Mutations in a helical minibinder against YceK

The surface that the binder covered on the HTH-type transcriptional regulator YceK was made up of a mostly helical stretch near the start of the chain and a short segment near its end. The target sequence used here may be only one domain of the protein.

Target: MNIKQQNKKQVLVPMLKALADETRLDIVRTLRDTPGELSCGDIGERMSIAKSTASYHFRTLREAGLISTRKDIRTKYVSLRRDVFDEYLPGFLDSL

Starting binder, 88 residues: GVAEIRREIEELRRRFEEYAKKYLEGPVEALEIYLELVKDMLKEVEENIGEPGVEQEAKELRLLIRLLRPYLEYQIRRAKERERRENQ

Modelled complex:
């Protein structure tokens, strides 16, 4: 009956797998250090990576529940799910 | 050969995942046990990092382990700091 308790153990390893890439760690650091949202283009520029590469990494992080995306007209924005980090990986963002 | 090394990397990944499920949410004593296991697993994966056919998997596992080590050290340090405050 308590599916949420079971799900915590089931999501921790996928979250760590999603973070196990130097580019994705840098995306997370950038979002951690920036208030609010960044456009996908802003992140790509800051990190000097191609748009298709950035999109792949955003998808991986989003599927793990670590970032949120929203689309405004033609621009996709990305924000860090700090609530997810605080709940499932407390202290992780500070340890980066 | 290569098939044996692939099985070793797969077994290390399985152990990493099992230990994460078992220990990551545990008390300080469990975290300290896990930290020692993580140090051992890092040594094992680094012994295999240059092998063709498993290099990418070994590099991914190494990064997972390298992420977890400082996180565990941070959590252990915080827990011990709380104990000192409560005992004073």
């Amino acid at each position: 009956m308590n599916i949420k308790q079971q799900n915590k153990k089931q999501v921790l390893v996928p979250m760590l797998k999603a973070l196990a890439d130097e580019t994705r760690l840098d995306i997370v650091r950038t979002l951690r250090d920036t208030p609010g949202e960044l456009s996908c283009g802003d992140i790509g520029e800051r990190m000097s990576i191609a748009k298709s590469t950035a999109s792949y990494h955003f998808r991986t992080l989003r599927e793990a529940g670590l970032i949120s995306t929203r689309k405004d007209i033609r621009t996709k924005y990305v924000s860090l799910r700090r609530d997810v980090f605080d709940e499932y990986l407390p202290g992780f963002l500070d340890s980066l | 050969g290569v098939a044996e090394i692939r099985r070793e990397i797969e077994e290390l990944r399985r152990r990493f995942e099992e230990y994460a499920k078992k220990y990551l949410e545990g008390p300080v004593e469990a975290l300290e046990i896990y930290l020692e296991l993580v140090k051992d697993m890092l040594k094992e994966v680094e012994e295999n990092i240059g092998e063709p056919g498993v290099e990418q998997e070994a590099k991914e596992l190494r990064l997972l382990i390298r992420l977890l080590r400082p996180y565990l050290e941070y959590q252990i340090r915080r827990a011990k700091e709380r104990e000192r405050r409560e005992n004073q």

None of these binders was made or assayed, and every structure and binding effect was computed. Each round mutated the best design so far, called the parent sequence, and was judged against it. The starting binder had no reliable pose on the target, so at first no contacts could be assigned.

The first round made p.Leu63Ile in the binder's third helix, moving the side chain's branch closer to the backbone. Carrying it, the binder was predicted to bind worse than the parent sequence. Its pose remained uncertain, so contacts offered no explanation.

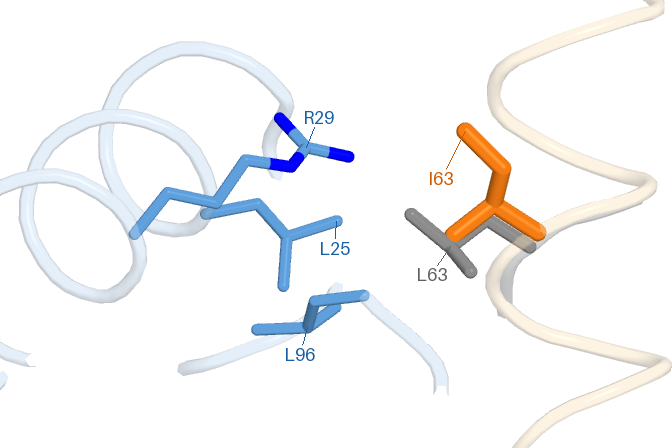
Here p.Leu63Ile lies near target Leu25, Arg29 and Leu96, with the old binder overlaid on the new pose, the old side chain gray, the new one orange and target residues blue. Throughout, dashed lines are the polar contacts of just the one model drawn; only those that persist from model to model count as bonds in the text.

Next, p.Glu17Ser replaced an acidic residue in the first helix, with no known partner, by a small polar one. Predicted binding went down, again without a dependable pose. Serine favors helices less than glutamate does, which may have contributed.

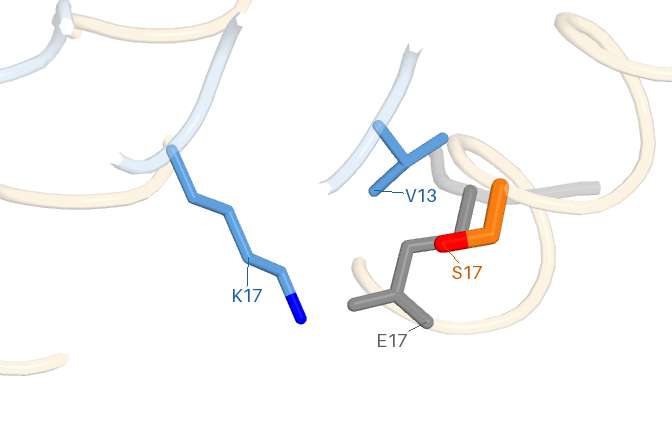
The p.Glu17Ser site is shown with target Val13 and Lys17.

In the second helix, p.Val45Ile slightly enlarged a hydrophobic side chain. The modelled interaction with the target was essentially unaffected. The pose stayed unresolved, and Val45 was kept.

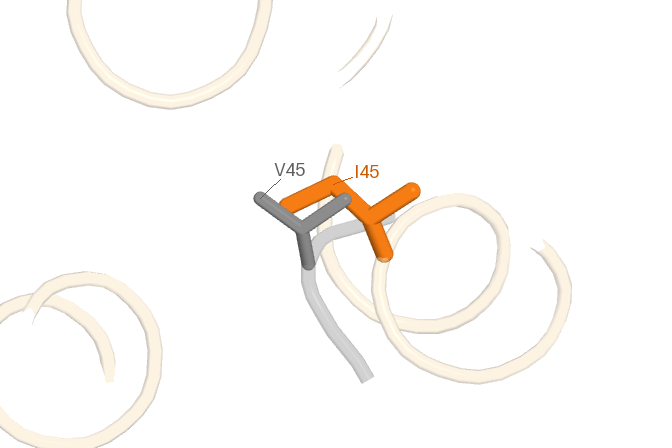
The p.Val45Ile site has no target residue close enough to draw.

The mutation p.Leu63Trp put a large aromatic ring in place of the third-helix leucine. With it, the binder was expected to bind less well than the parent sequence. No trustworthy pose emerged to show whether bulk was the problem.

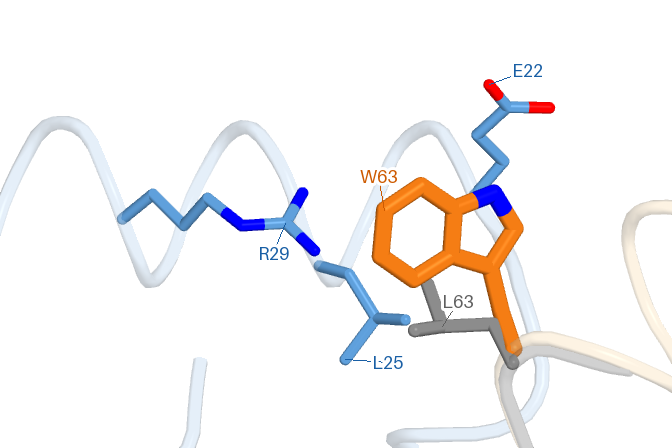
An overlay of the old binder on the new pose shows p.Leu63Trp with target Glu22, Leu25 and Arg29.

The pair p.Val28Pro + p.Leu63Ile changed the second and third helices together, neither site having assigned contacts. Computed binding fell, and the pose was still uncertain. Isoleucine had already been unfavorable alone, so the proline's effect could not be read.

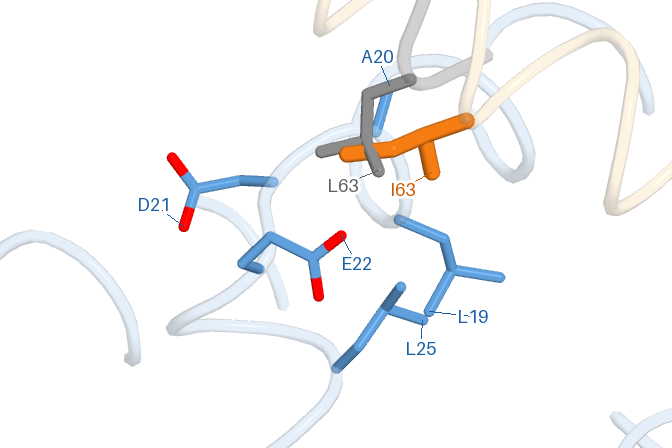
The p.Leu63Ile site is drawn with target Leu19 through Glu22 and Leu25.

Farther along the third helix, p.Tyr74Phe removed a hydroxyl while keeping the ring. The predicted interaction was about the same. The binder still had no settled position, so this said little about what the hydroxyl might do in a complex.

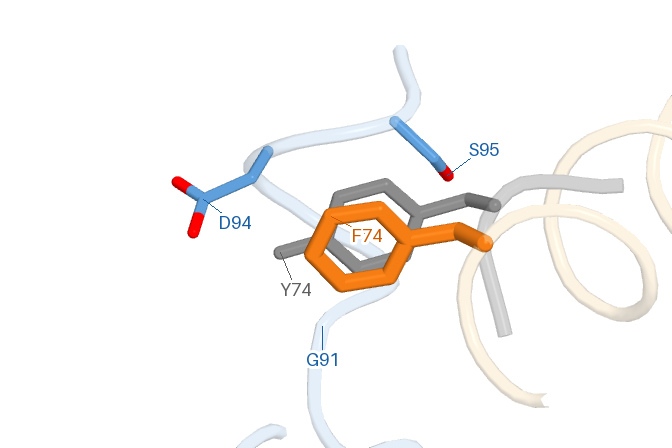
The p.Tyr74Phe site appears with target Gly91, Asp94 and Ser95.

Round seven made p.Glu60Lys + p.Tyr71Gln in the third helix, reversing one charge and exchanging a ring for an amide. Neither old residue had a dependable partner. Carrying both, the binder was predicted to bind far better and became the parent sequence. It now had a credible pose, in which Lys60 grazed target Ala20, while Gln71 packed against target Leu12 and Leu89 and hydrogen-bonded to the backbone of Pro90. Glutamine can lie along hydrophobic side chains while offering a polar tip, which plausibly suited this spot, but the round could not divide the credit.

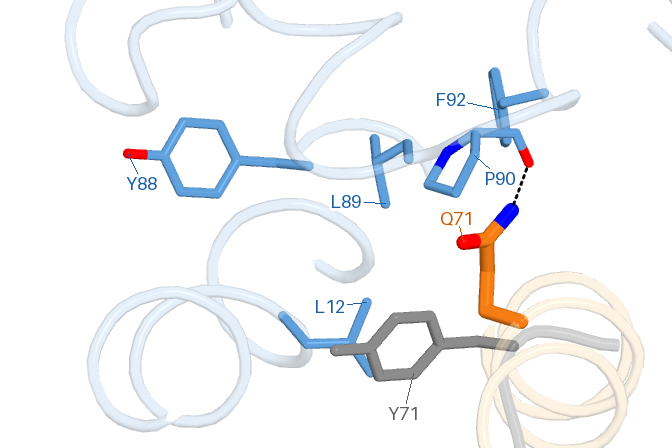
With the old binder overlaid on the new pose, p.Tyr71Gln is shown among target Leu12, Tyr88, Leu89, Pro90 and Phe92.

The reversion p.Gln71Tyr took away the glutamine that touched target Leu12, Leu89 and Pro90, leaving Lys60 in place. Predicted binding dropped sharply. The pose became unreliable again, so lysine alone was not enough, perhaps because the rigid ring fitted poorly where glutamine had lain.

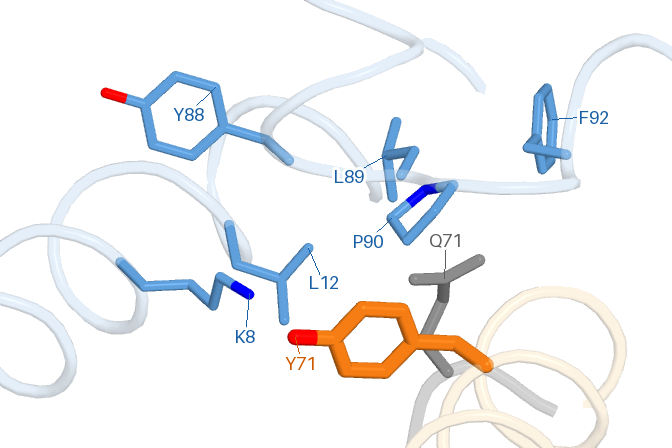
The p.Gln71Tyr site is drawn with target Lys8, Leu12, Tyr88, Leu89, Pro90 and Phe92.

The other reversion, p.Lys60Glu, changed a residue that only brushed target Ala20. The modelled interaction suffered greatly, and the pose was lost, so both mutations of round seven were needed. So slight a contact did not explain the effect. One possibility was that glutamate was repelled by the acidic Asp21 and Glu22, which follow Ala20 in the target.

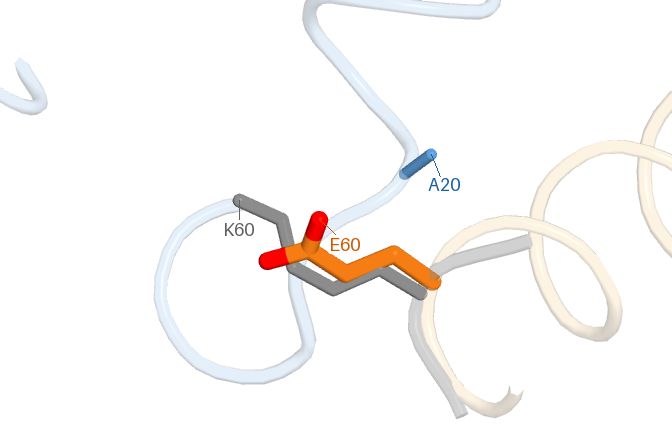
The p.Lys60Glu site is shown beside target Ala20.

Then came p.Leu63Ile + p.Gln71Tyr. In the parent sequence, Leu63 rested against target Ala20, Asp21 and Leu25, and Gln71 held its place by Leu12, Leu89 and Pro90. With this pair, the binder was expected to bind far worse, and it had no reliable pose. Tyrosine alone had done as much, leaving the isoleucine's share unknown.

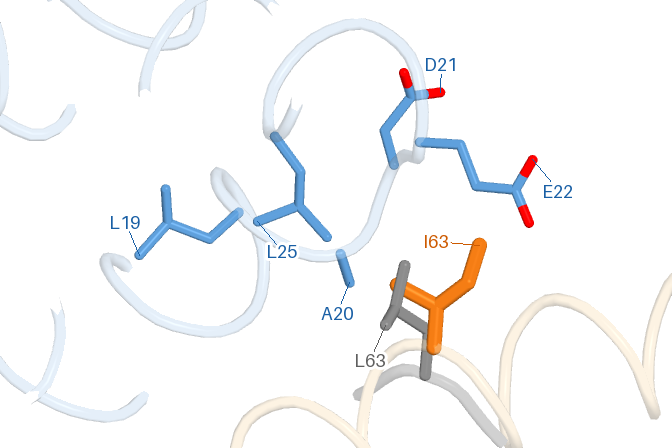
Target Leu19 through Glu22 and Leu25 are drawn around p.Leu63Ile.

In the first helix, p.Phe16Tyr added a hydroxyl to a ring that lightly touched target Val13. Computed binding went down steeply, and the pose could no longer be trusted. The light contact hardly accounted for this, although a hydroxyl buried without a hydrogen-bond partner could have been costly.

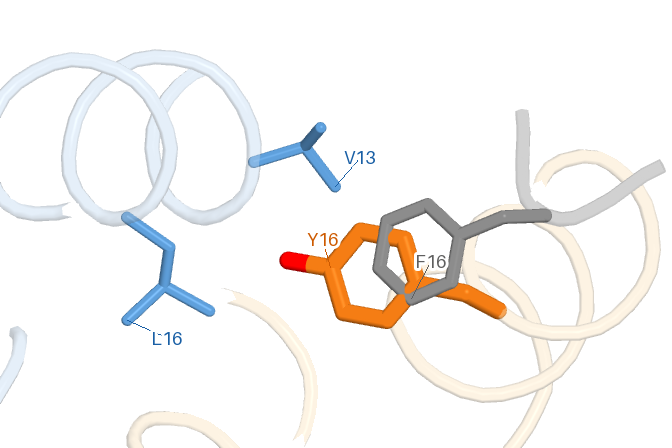
The p.Phe16Tyr site is shown with target Val13 and Leu16.

The pair p.Glu17Leu + p.Arg82Tyr replaced a glutamate that formed a salt bridge with target Lys17 and a third-helix arginine with no steady target contact. The predicted interaction suffered badly. The binder's Leu17 packed on target Ala20, while Tyr82 found no lasting partner. Losing the charge pair was the likelier cause, consistent with the earlier serine result, but neither mutation was tried alone.

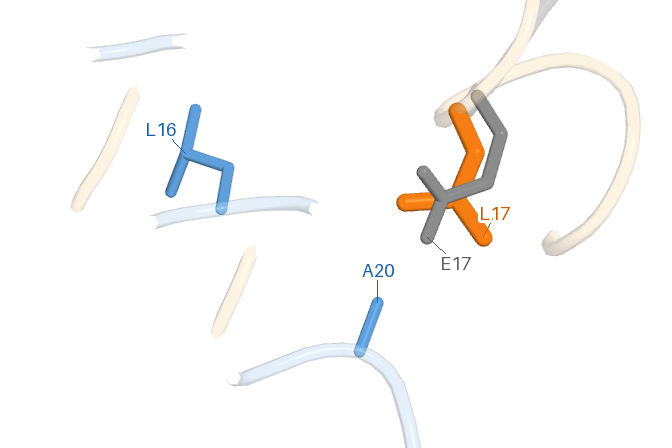
The old binder is overlaid on the new pose to show p.Glu17Leu with target Leu16 and Ala20.

In the second helix, p.Tyr34Phe removed the hydroxyl from a residue that made no persistent contact with the target. Carrying it, the binder was predicted to bind better, and it became the parent sequence. Phe34 also stayed off the target, so contacts did not explain the gain. Better packing among the binder's own helices was one possibility.

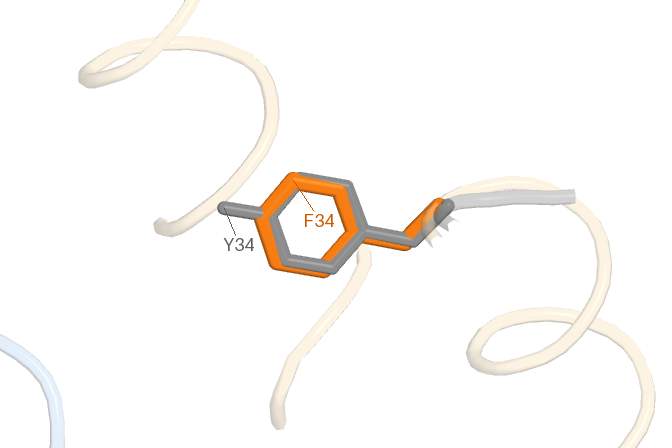
No target residue lies near enough to p.Tyr34Phe to be drawn.

On this background, p.Gln71Tyr again replaced the glutamine lying against target Leu12 and Leu89 and bonded to Pro90. Modelled binding fell a long way. Tyr71 still hydrogen-bonded to the Pro90 backbone and packed on target Leu89 through Phe92, but it left Leu12 and the pose shifted. Binder Glu17 and Lys21 gained contact with target Val13, and binder Glu25 with target Lys8. Meanwhile, binder Leu24, Leu67 and Leu68 lost their packing on target Lys9, Ala20 and Leu12, respectively. The ring seemed to be accommodated only at the expense of leucine packing elsewhere.

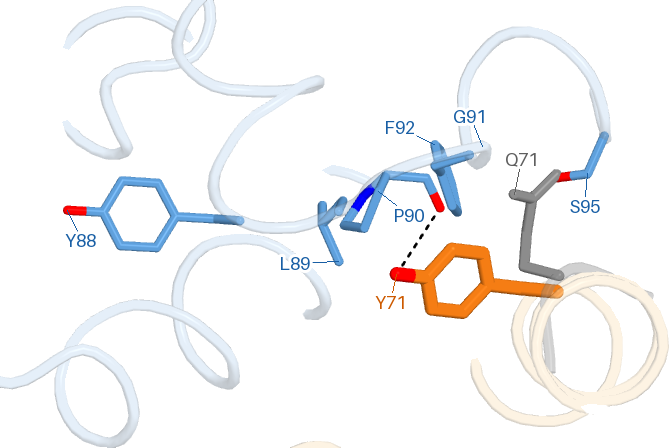
With the old binder overlaid on the new pose, p.Gln71Tyr is drawn with target Tyr88 through Phe92 and Ser95.

One helical turn away, p.Gln75Arg put a longer, positive side chain where glutamine had just reached target Lys9. The computed interaction was largely unaffected, and Gln75 stayed. Arg75 packed on target Leu12 and hydrogen-bonded to the backbone of Tyr88, but binder Leu24 lost its packing on Lys9. The gains and the loss may have cancelled.

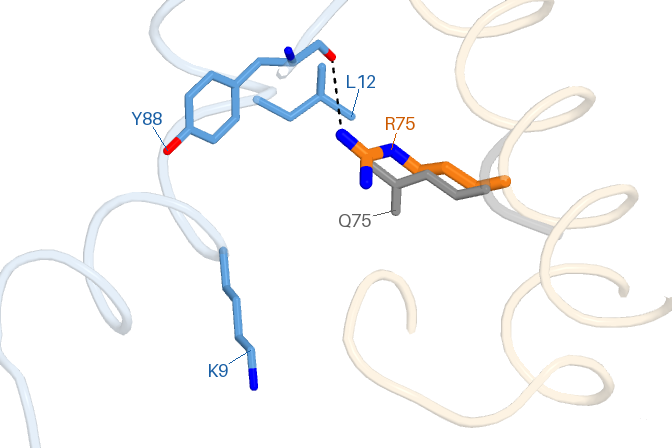
The p.Gln75Arg site is shown with target Lys9, Leu12 and Tyr88.

The mutation p.Leu31Val shortened a second-helix residue that made glancing contact with target Lys9. With it, the binder was expected to bind better, and the valine was carried forward into the parent sequence. Val31 touched Lys9 just as lightly, so the contacts gave no clear reason. The smaller side chain may have let its neighbors settle more comfortably.

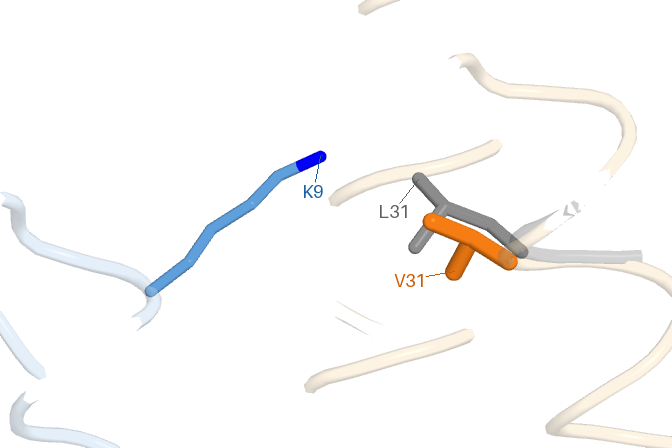
The p.Leu31Val site appears beside target Lys9.

Round seventeen applied p.Leu63Ile alone to the leucine packed against target Ala20, Asp21 and Leu25. Predicted binding went down heavily. Ile63 kept Ala20 and Asp21 but no longer reached Leu25, and binder Leu67 lost its packing on Ala20. Since tryptophan had also fared worse on the starting binder, the position probably depended on leucine's particular shape more than on hydrophobicity alone.

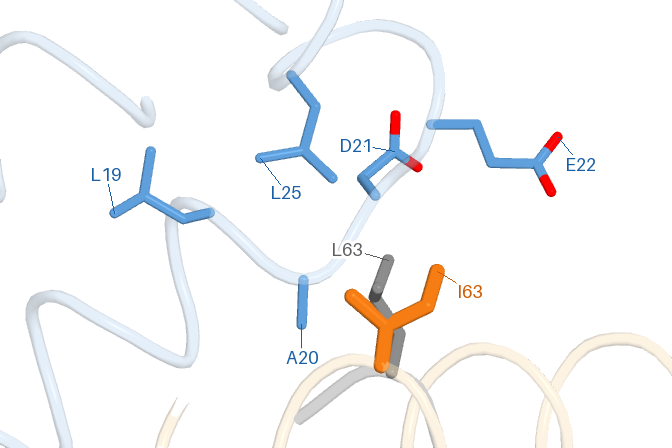
Target Leu19, Ala20, Asp21, Glu22 and Leu25 are shown with p.Leu63Ile.

The double reversion p.Lys60Glu + p.Gln71Tyr removed the lysine's light touch on target Ala20 and the glutamine's contacts with Leu12, Leu89 and Pro90. The modelled interaction suffered severely, and no dependable pose remained. Phe34 and Val31 evidently could not stand in for that pair.

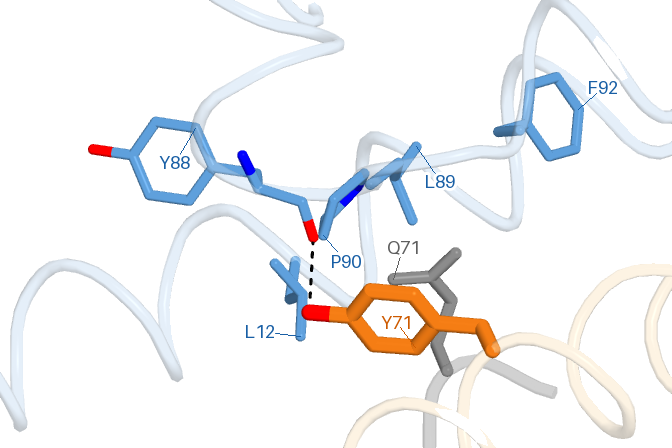
The p.Gln71Tyr site is drawn with target Leu12, Tyr88, Leu89, Pro90 and Phe92.

The best design overall was the parent sequence from round sixteen, carrying p.Leu31Val + p.Tyr34Phe + p.Glu60Lys + p.Tyr71Gln. It was predicted to bind far better than the starting binder, with a confidently modelled interface.

Final binder: GVAEIRREIEELRRRFEEYAKKYLEGPVEAVEIFLELVKDMLKEVEENIGEPGVEQEAKKLRLLIRLLRPQLEYQIRRAKERERRENQ

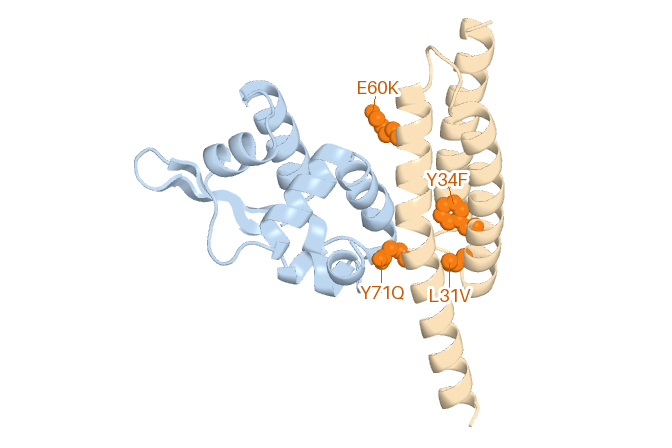
The final complex is shown with the target pale blue, the binder pale orange and the side chains that differ from the start as orange spheres.

The predictions favored a binder that laid a row of leucines along this largely hydrophobic surface. From the third helix, Leu63 covered target Ala20, Asp21 and Leu25; Leu64 covered Leu16, Lys17 and Ala20; Leu67 covered Leu19, Ala20 and Phe92; and Leu68 covered Leu12 and Leu16. Beyond them, a slim polar side chain, Gln71, packed on target Leu12 and Leu89 and bonded to the backbone of Pro90, against which binder Tyr74 also rested. Of the four leucines, only Leu63 was varied.

Alongside that row, the models favored a nonpolar Phe16 against target Val13, an acidic Glu17 opposite target Lys17, and lysine over glutamate at binder position 60. The binder's loop added backbone hydrogen bonds from Leu24 and Gly26 to target Lys9, with Leu24 packing on Lys9 and Leu12, and Glu25 on Gln10. Val31 and Phe34 were preferred despite little or no target contact. The predictions argued against tyrosine at binder positions 16 and 71, isoleucine or tryptophan at 63, glutamate at 60 and probably loss of the charge at 17, and they did not reward new contacts that came at the cost of existing leucine packing.